A nanobody against a glyoxalase-like domain-containing protein

The starting design was a 122-residue nanobody, modelled against strands, loops and a helix of a glyoxalase-like domain-containing protein from Pseudomonadota. Every structure and change in binding described here was predicted, and none was measured.

Target: MSPLPLPSAVVFAKDVARLAAFYEAVAGLVARERAADHVVLETPGFQLVVHGLPKRVAAAIEIGVPPRVREDVPIKLALPVASIAEARRQAAALGGRIAPPARAWEARGFRACDGHDPEGNVFQVRETAGG

Starting design: QVQLQESGGGLVQPGGSLRLSCAASGFTLDTGSMSWVRQAPGEGREWVSAIILSFDVTYYADSVKGRFTIARDNVKNTLYLLMDSLKSDDTAVYYCAREHSSAYKIKIEDIWGQGTQVTVSS

Folding the sequences together gives this model.
């Protein structure tokens, strides 16, 4: 009897290498596979696939510095991290951002804070709340 | 041997519809990206539509959004372009292509079909 596949999400990227490196550093994901058009990143219980846009679609897109944040999308990745503070430092170094500590909040046994990656995709990081 | 062969072009009146087919041989339409590209007389090639095969995620140029639909049939190993509400500006040779996404690190050549003519004329 085979186990069920891991829950997974796909992020479509103009720059696969840069975006994969961002999530490796910020969320501690480990690359399981690096292929021509995608990278599979993994943490216990979850896979994130960073998949390239079609070549000509990617060429038609310009991403600013800082990127325009895509706040109007109805889905947000929530990724576990060992430390939101360290994730924030890594995000800033790699072209993204995690909001300041004043914007962090707690629920359901974790502390959470929102951010965006270097292509403007929103995400949330979560750390175990201390007692 | 890897080949793409387009068909289904022809003469159609403005407002009409056509379905273009792109039969693939030598590979399966399961991974990678496919696109439709067109070239009007005296013009450069213009990207029309694309699909990321493993996810069925589709993209359209602004000039064709709402009028054209890209689709595939895995049983027939064929990519389609369903074209509705055709305008004279859509007159072109239409090509299908196998291309790679914004590639991680690999230099791979696109595979192109030979094209099929679409003419929209009253």
């Amino acid at each position: 009897m085979s186990p069920l596949p891991l829950p997974s999400a796909v992020v479509f990227a103009k720059d696969v290498a840069r975006l994969a490196a961002f999530y490796e550093a910020v969320a501690g994901l480990v690359a399981r596979e690096r292929a021509a058009d995608h990278v599979v990143l993994e943490t216990p219980g979850f896979q994130l696939v960073v998949h390239g846009l079609p070549k000509r679609v990617a060429a038609a897109i310009e991403i600013g510095v800082p990127p325009r944040v895509r706040e109007d999308v109805p889905i947000k990745l929530a990724l576990p991290v060992a430390s939101i503070a360290e994730a924030r430092r890594q995000a800033a170094a790699l072209g993204g951002r995690i909001a300041p500590p004043a914007r962090a909040w707690e629920a359901r046994g974790f502390r959470a804070c929102d951010g965006h990656d270097p292509e403007g995709n929103v995400f949330q990081v979560r750390e175990t709340a201390g007692g | 041997q890897v080949q793409l062969q387009e068909s289904g072009g022809g003469l159609v009146q403005p407002g009409g519809s056509l379905r273009l087919s792109c039969a693939a041989s030598g590979f399966t339409l399961d991974t990678g990206s496919m696109s439709w590209v067109r070239q009007a007389p005296g013009e450069g090639r213009e990207w029309v539509s694309a699909i990321i095969l493993s996810f069925d995620v589709t993209y359209y140029a602004d000039s064709v959004k709402g009028r054209f639909t890209i689709a595939r049939d895995n049983v027939k190993n064929t990519l389609y372009l369903l074209m509705d509400s055709l305008k004279s500006d859509d007159t072109a040779v239409y090509y299908c292509a196998r291309e790679h996404s914004s590639a991680y690190k690999i230099k791979i050549e696109d595979i192109w079909g030979q094209g099929t003519q679409v003419t929209v004329s009253s």

Numbering is sequential along each chain, without an antibody scheme, and residues belong to the binder unless labelled as the target's.

In CDR2, Ile52, Phe55 and Val57 together covered target strand residues Val10, Phe12 and His51. Ser33, Ala50, Ile52 and Tyr59 surrounded target Pro54, while framework Trp47 and Trp112 lay against the target helix. In CDR3, Glu99 formed a salt bridge with target Arg56, and Asp110 with target Lys55 and Arg56. Each design was made from, and compared with, the best so far, called the current lead.

1. The first design was p.Ser33Arg + p.Ile106Val. Ser33, in CDR1, had rested on target Pro54, while Ile106, in CDR3, had no stable partner. Computed binding went down. No reliable pose emerged; arginine may have been unwelcome near the positive target Lys55 and Arg56, but neither mutation was tested alone.

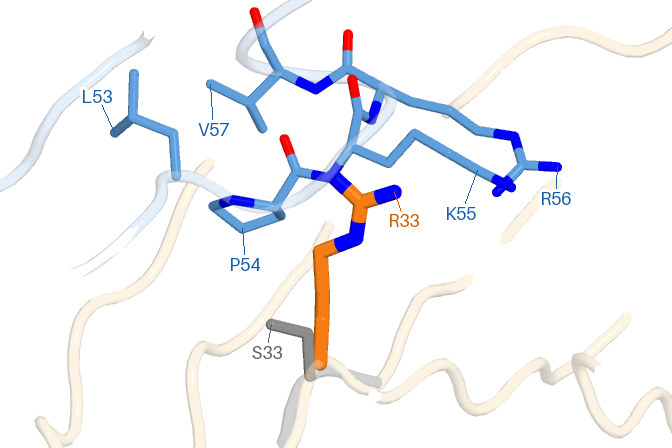
Close-up of p.Ser33Arg with target Leu53 to Val57, showing the old side chain in gray, the new one in orange and target residues in blue. In every panel, a dashed line is a polar contact in that particular model; a bond that most other predictions lack is treated as absent in the text.

2. In p.Ser33Ile + p.Asp110Tyr, the serine beside target Pro54 was replaced along with the aspartate bridging target Lys55 and Arg56. Predicted binding was greatly reduced. The binder could not be placed with confidence, plausibly because two positive charges had lost an acidic partner, though Ile33 may have contributed.

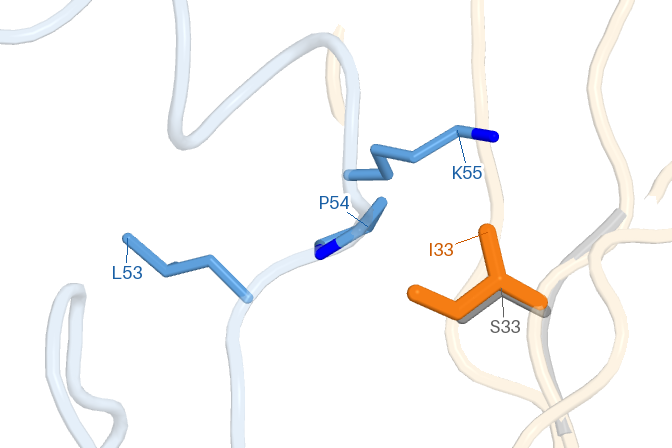
The mutation p.Ser33Ile beside target Leu53, Pro54 and Lys55.

3. The mutation p.Ile52Val shortened a CDR2 side chain that touched target Phe12, His51 and Pro54. The design ranked far lower. Its pose was uncertain, but valine is only one carbon smaller, which suggests that isoleucine's full reach was needed to fill this largely nonpolar patch.

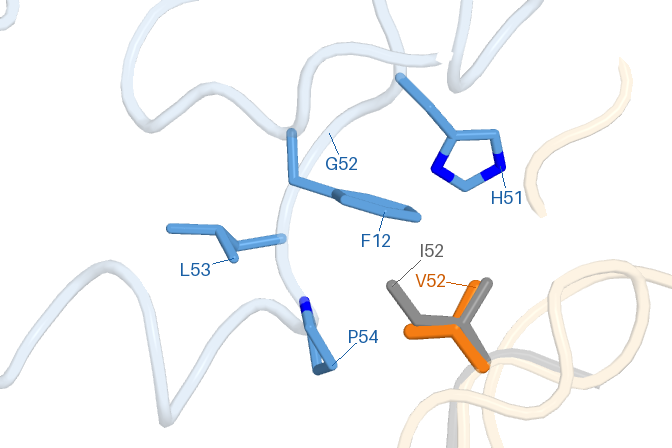
Target Phe12, His51 and Pro54 around p.Ile52Val.

4. With p.Ala50Ile, a small CDR2 residue lying against target Pro54 became larger and branched. Computed binding went down. No dependable pose was found; the space probably suited a methyl group better than a bulky side chain.

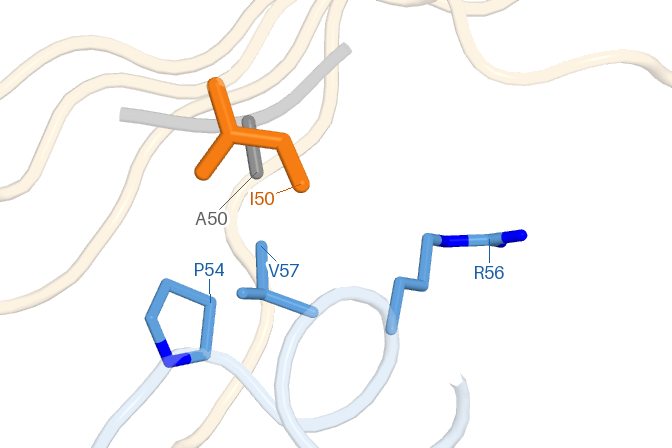
The mutation p.Ala50Ile with target Pro54, Arg56 and Val57.

5. Next came p.Tyr104Glu + p.Ile106Asn in CDR3. Tyr104 had touched target Arg34 and Val39, hydrogen bonding to the former and, backbone to backbone, to target Ala36; Ile106 had no lasting contact. The design ranked higher and became the current lead. Glu104 only grazed target Ala36, and Asn106 stayed free. Glu99 gained packing against target Arg56, while Ser101 lost its packing on target Gly52. These contacts do not readily explain the gain.

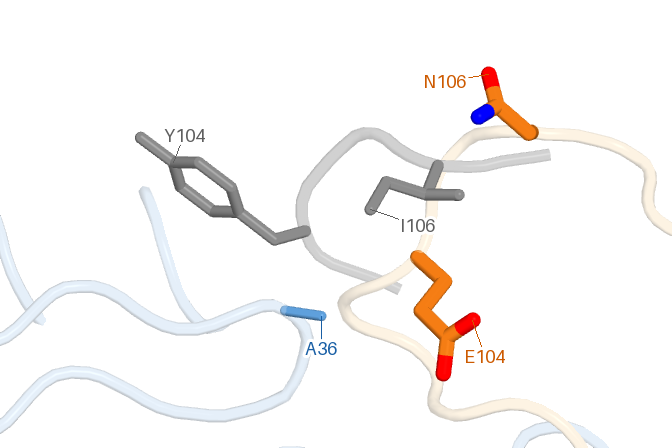
The mutations p.Tyr104Glu + p.Ile106Asn with target Ala36.

6. The mutation p.His100Asp altered a CDR3 residue whose backbone hydrogen bonded to that of target Lys55. Predicted binding was essentially unchanged, and His100 was retained. Asp100 made no persistent contact, so the backbone bond seems to have mattered little.

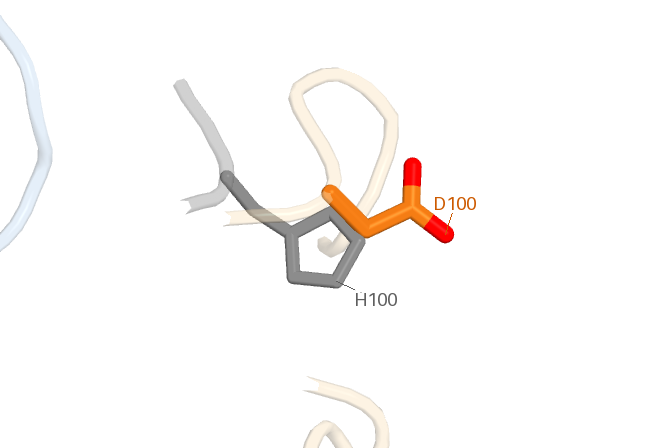
Close-up of p.His100Asp, with no target residue near enough to draw.

7. In p.Glu99Trp, the outgoing glutamate had lain against target Pro54 and Arg56, holding the arginine by a salt bridge and a hydrogen bond to its backbone. Computed binding went down sharply. No convincing pose remained, probably because tryptophan removed the charge and added bulk at a close contact.

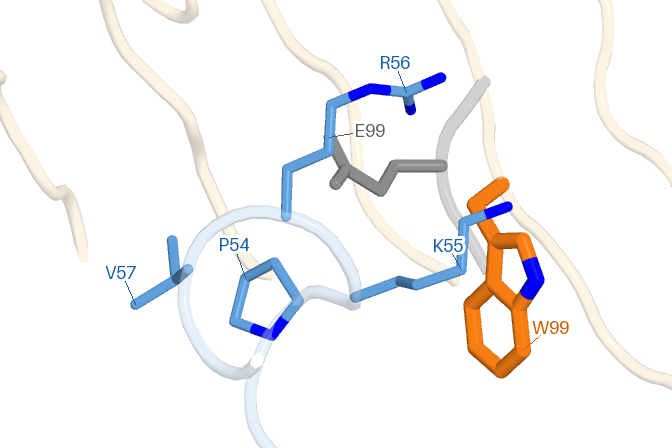
The mutation p.Glu99Trp beside target Pro54 to Val57.

8. On its own, p.Asp110Thr replaced the acid paired with target Lys55 and Arg56. This design ranked far lower. It had no trustworthy pose. Threonine is similar in size but neutral, which points to negative charge as the useful feature here.

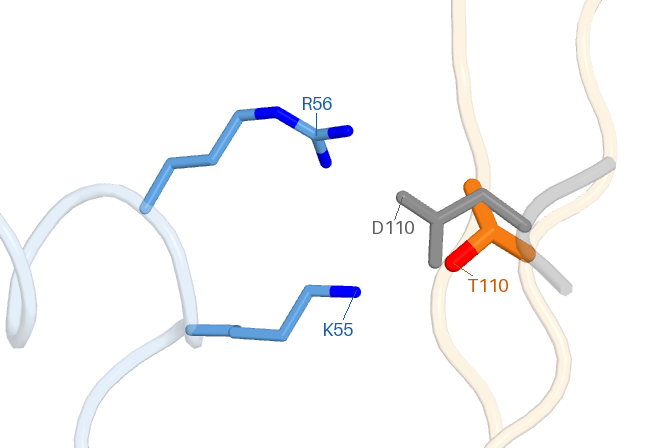
Target Lys55 and Arg56 beside p.Asp110Thr.

9. The pair p.Ser33Asp + p.Ser35Lys put charges into CDR1, where Ser33 touched target Pro54 and Ser35 had no regular partner. Predicted binding was much reduced. The binder's position was unresolved; burying either charge near the proline may have been costly.

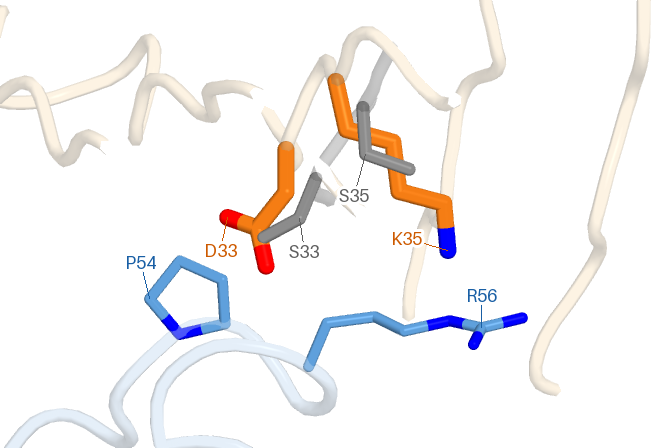
The mutations p.Ser33Asp + p.Ser35Lys with target Pro54 and Arg56.

10. In p.Glu99Gln + p.Ser101Asn, the glutamate had been salt bridged to target Arg56, and the serine had touched target Asp37. Computed binding went down steeply. No pose could be trusted. Glutamine keeps glutamate's shape without its charge, so the missing salt bridge is a likely cause, although Asn101 cannot be excluded.

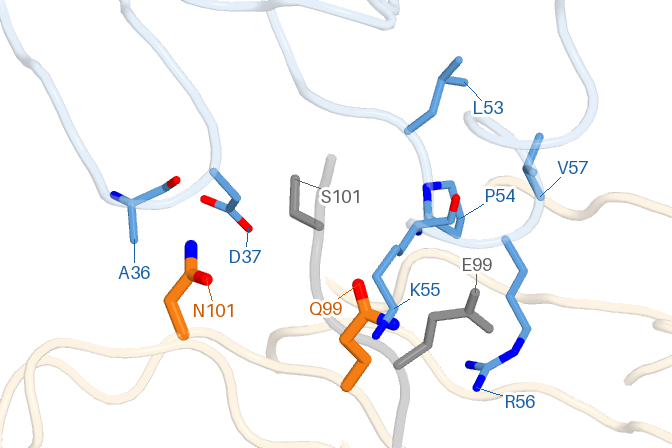
The mutations p.Glu99Gln + p.Ser101Asn with target Ala36, Asp37 and Leu53 to Val57.

11. The design p.Ser33Phe + p.Ser101Val replaced serines touching target Pro54 and Asp37, respectively. It ranked about level with the current lead and was not carried forward. In a shifted pose, Phe33 reached target Asp37, His51, Leu53 and Pro54, and Val101 met target Ala36 and Asp37. Glu99 lost its packing on target Arg56, and His100 and Ser102 lost hydrogen bonds to the target backbone, so gains and losses may have cancelled.

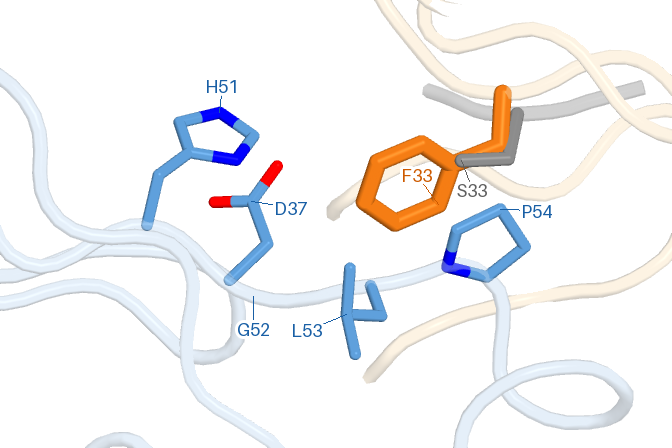
The mutation p.Ser33Phe with target Asp37 and His51 to Pro54.

12. Both residues changed by p.Ser33Met + p.Ile52Leu had contacted target Pro54, and Ile52 also met target Phe12. Predicted binding was strongly reduced. No clear pose emerged. Together with design 3, this suggests that isoleucine's particular shape mattered, though methionine could share the blame.

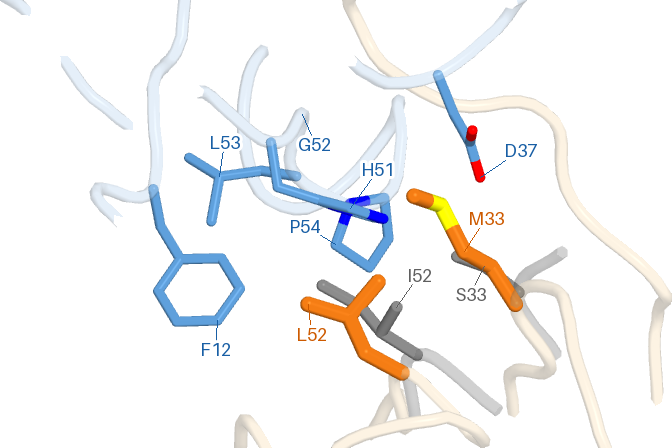
Target Phe12, Asp37, His51 and Pro54 around p.Ser33Met + p.Ile52Leu.

13. In p.Phe55Tyr + p.Ala103Arg, Phe55 had covered target Val10, Phe12 and His51, while Ala103, in CDR3, had touched target Val16 and Asp37. Computed binding went up, making this the current lead. Tyr55 kept the ring's partners, and Arg103 found no steady one. Packing of Glu99 on target Arg56 and of Ser101 on target Asp37 disappeared, as did the backbone bond of His100. Tyrosine's hydroxyl may suit the patch's polar edge, but the contacts leave the gain unexplained, and either mutation could be responsible.

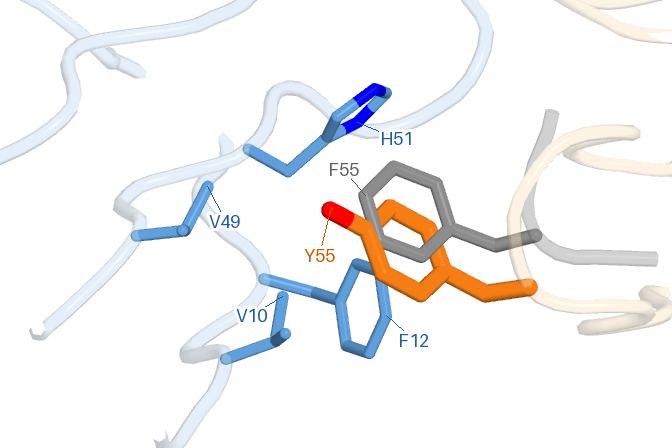
The mutation p.Phe55Tyr with target Val10, Phe12, Val49 and His51.

14. The mutations p.Ser33Leu + p.Ser102Tyr enlarged residues resting on target Pro54 and Ala35, respectively. The design ranked much lower. The pose moved: Leu33 touched target His51, Leu53 and Pro54, His100 met target Ala36, and Tyr102 had no stable contact. Target Arg56 lost its salt bridges with Glu99 and Asp110 and its packing with Trp112, which probably outweighed the new contacts.

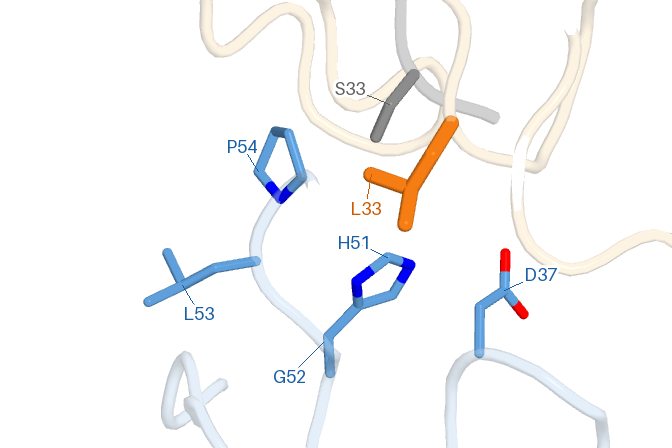
The mutation p.Ser33Leu with target Asp37 and His51 to Pro54.

15. With p.Asp110Glu, the acid bridging target Lys55 and Arg56 grew by one carbon. Predicted binding was improved, and this became the current lead. Glu110 kept both salt bridges, although Glu99 lost its own. Lys105 gained a salt bridge with target Glu33, packing on target Ala35 and a backbone hydrogen bond with target Ala36. The longer acid may have let CDR3 settle against this second patch while still holding the helix.

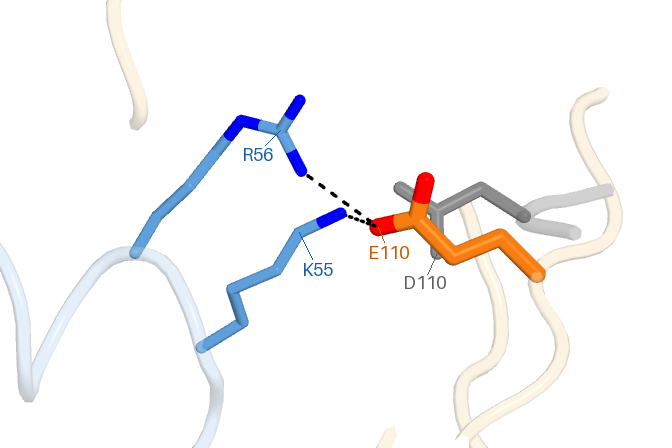
Target Lys55 and Arg56 beside p.Asp110Glu.

16. The pair p.Tyr55Arg + p.Tyr59Phe changed two CDR2 rings, the first on target Val10, Phe12 and His51, the second on target Leu53, Pro54 and Val57. Computed binding went down markedly. Phe59 kept the same partners, but Arg55 held only target His51. Lys105 lost its contacts, while Ser101 again lay against target Asp37. Uncovering the nonpolar strand residues was the likelier cause, though the mutations were not separated.

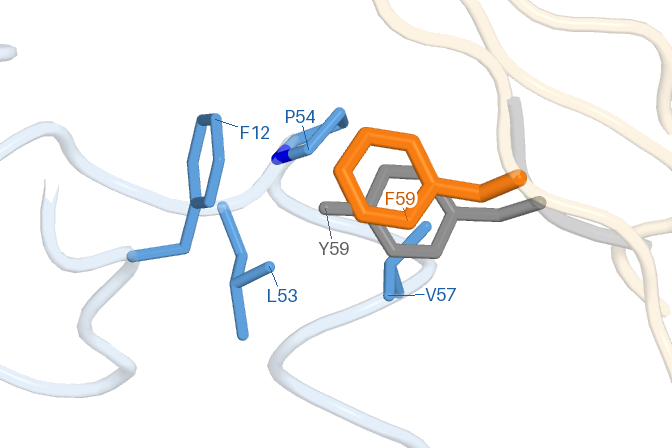
The mutation p.Tyr59Phe with target Phe12, Leu53, Pro54 and Val57.

17. The single mutation p.Tyr55Thr put a small side chain in place of the ring over target Val10, Phe12 and His51. The design ranked lower. Thr55 still touched target Val10 and Phe12 but missed target His51, suggesting that a ring spans this surface better.

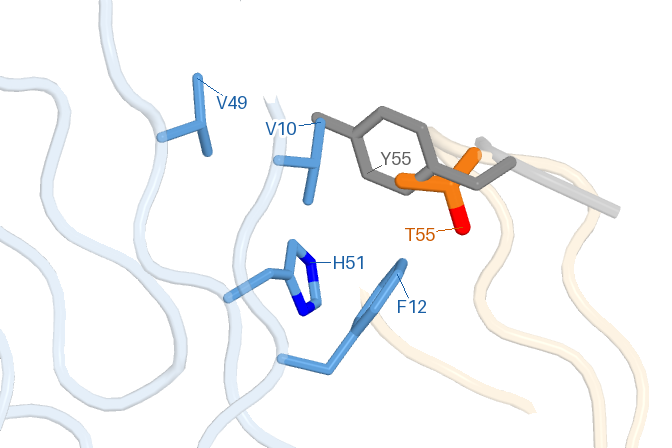
Target Val10, Phe12, Val49 and His51 around p.Tyr55Thr.

18. In p.Glu99Trp + p.Lys107Tyr, Glu99 had lain against target Pro54 and Lys55, hydrogen bonding to the latter's backbone, while Lys107 only brushed target Ala36. Predicted binding was severely reduced. As in design 7, no reliable pose was found. Glu99 had already lost its salt bridge, so tryptophan's bulk or the missing hydrogen bond may have mattered; the part played by Tyr107 is unknown.

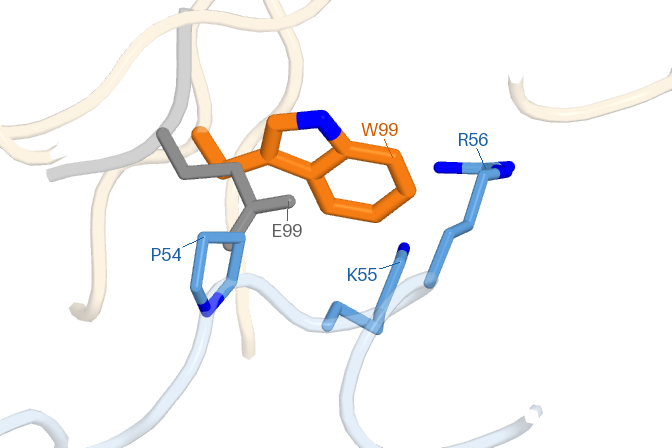
The mutation p.Glu99Trp with target Pro54, Lys55 and Arg56.

Design 15 was the best overall, with a confidently modelled interface and predicted binding far above that of the start. It carried p.Phe55Tyr + p.Ala103Arg + p.Tyr104Glu + p.Ile106Asn + p.Asp110Glu.

Final design: QVQLQESGGGLVQPGGSLRLSCAASGFTLDTGSMSWVRQAPGEGREWVSAIILSYDVTYYADSVKGRFTIARDNVKNTLYLLMDSLKSDDTAVYYCAREHSSREKNKIEEIWGQGTQVTVSS

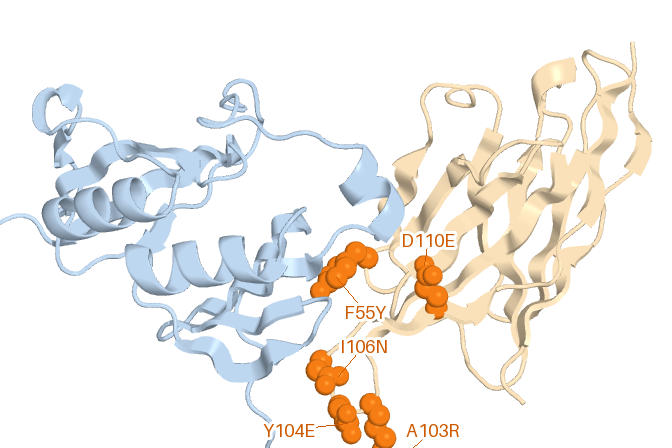
The whole final complex, with the target in pale blue, the binder in pale orange and side chains that differ from the start as orange spheres.

Against this target, the predictions favor acids facing the start of the helix: glutamate at position 99, and glutamate over aspartate at 110 to pair with target Lys55 and Arg56. Over target Val10, Phe12 and His51 they favor an aromatic ring at 55, and beside target Pro54, isoleucine at 52 and a small residue at 50. Trp47, Val57, Tyr59 and Trp112 supplied further packing, and Lys105 reached target Glu33, though none was mutated alone.

The predictions argue against neutral replacements at 99 or 110, a shorter side chain at 52, more bulk at 50 and loss of the ring at 55. Serine remains the safest choice at 33, where replacements, always paired with another mutation, at best broke even. Extra packing appears to be a poor trade if it draws the binder away from target Arg56.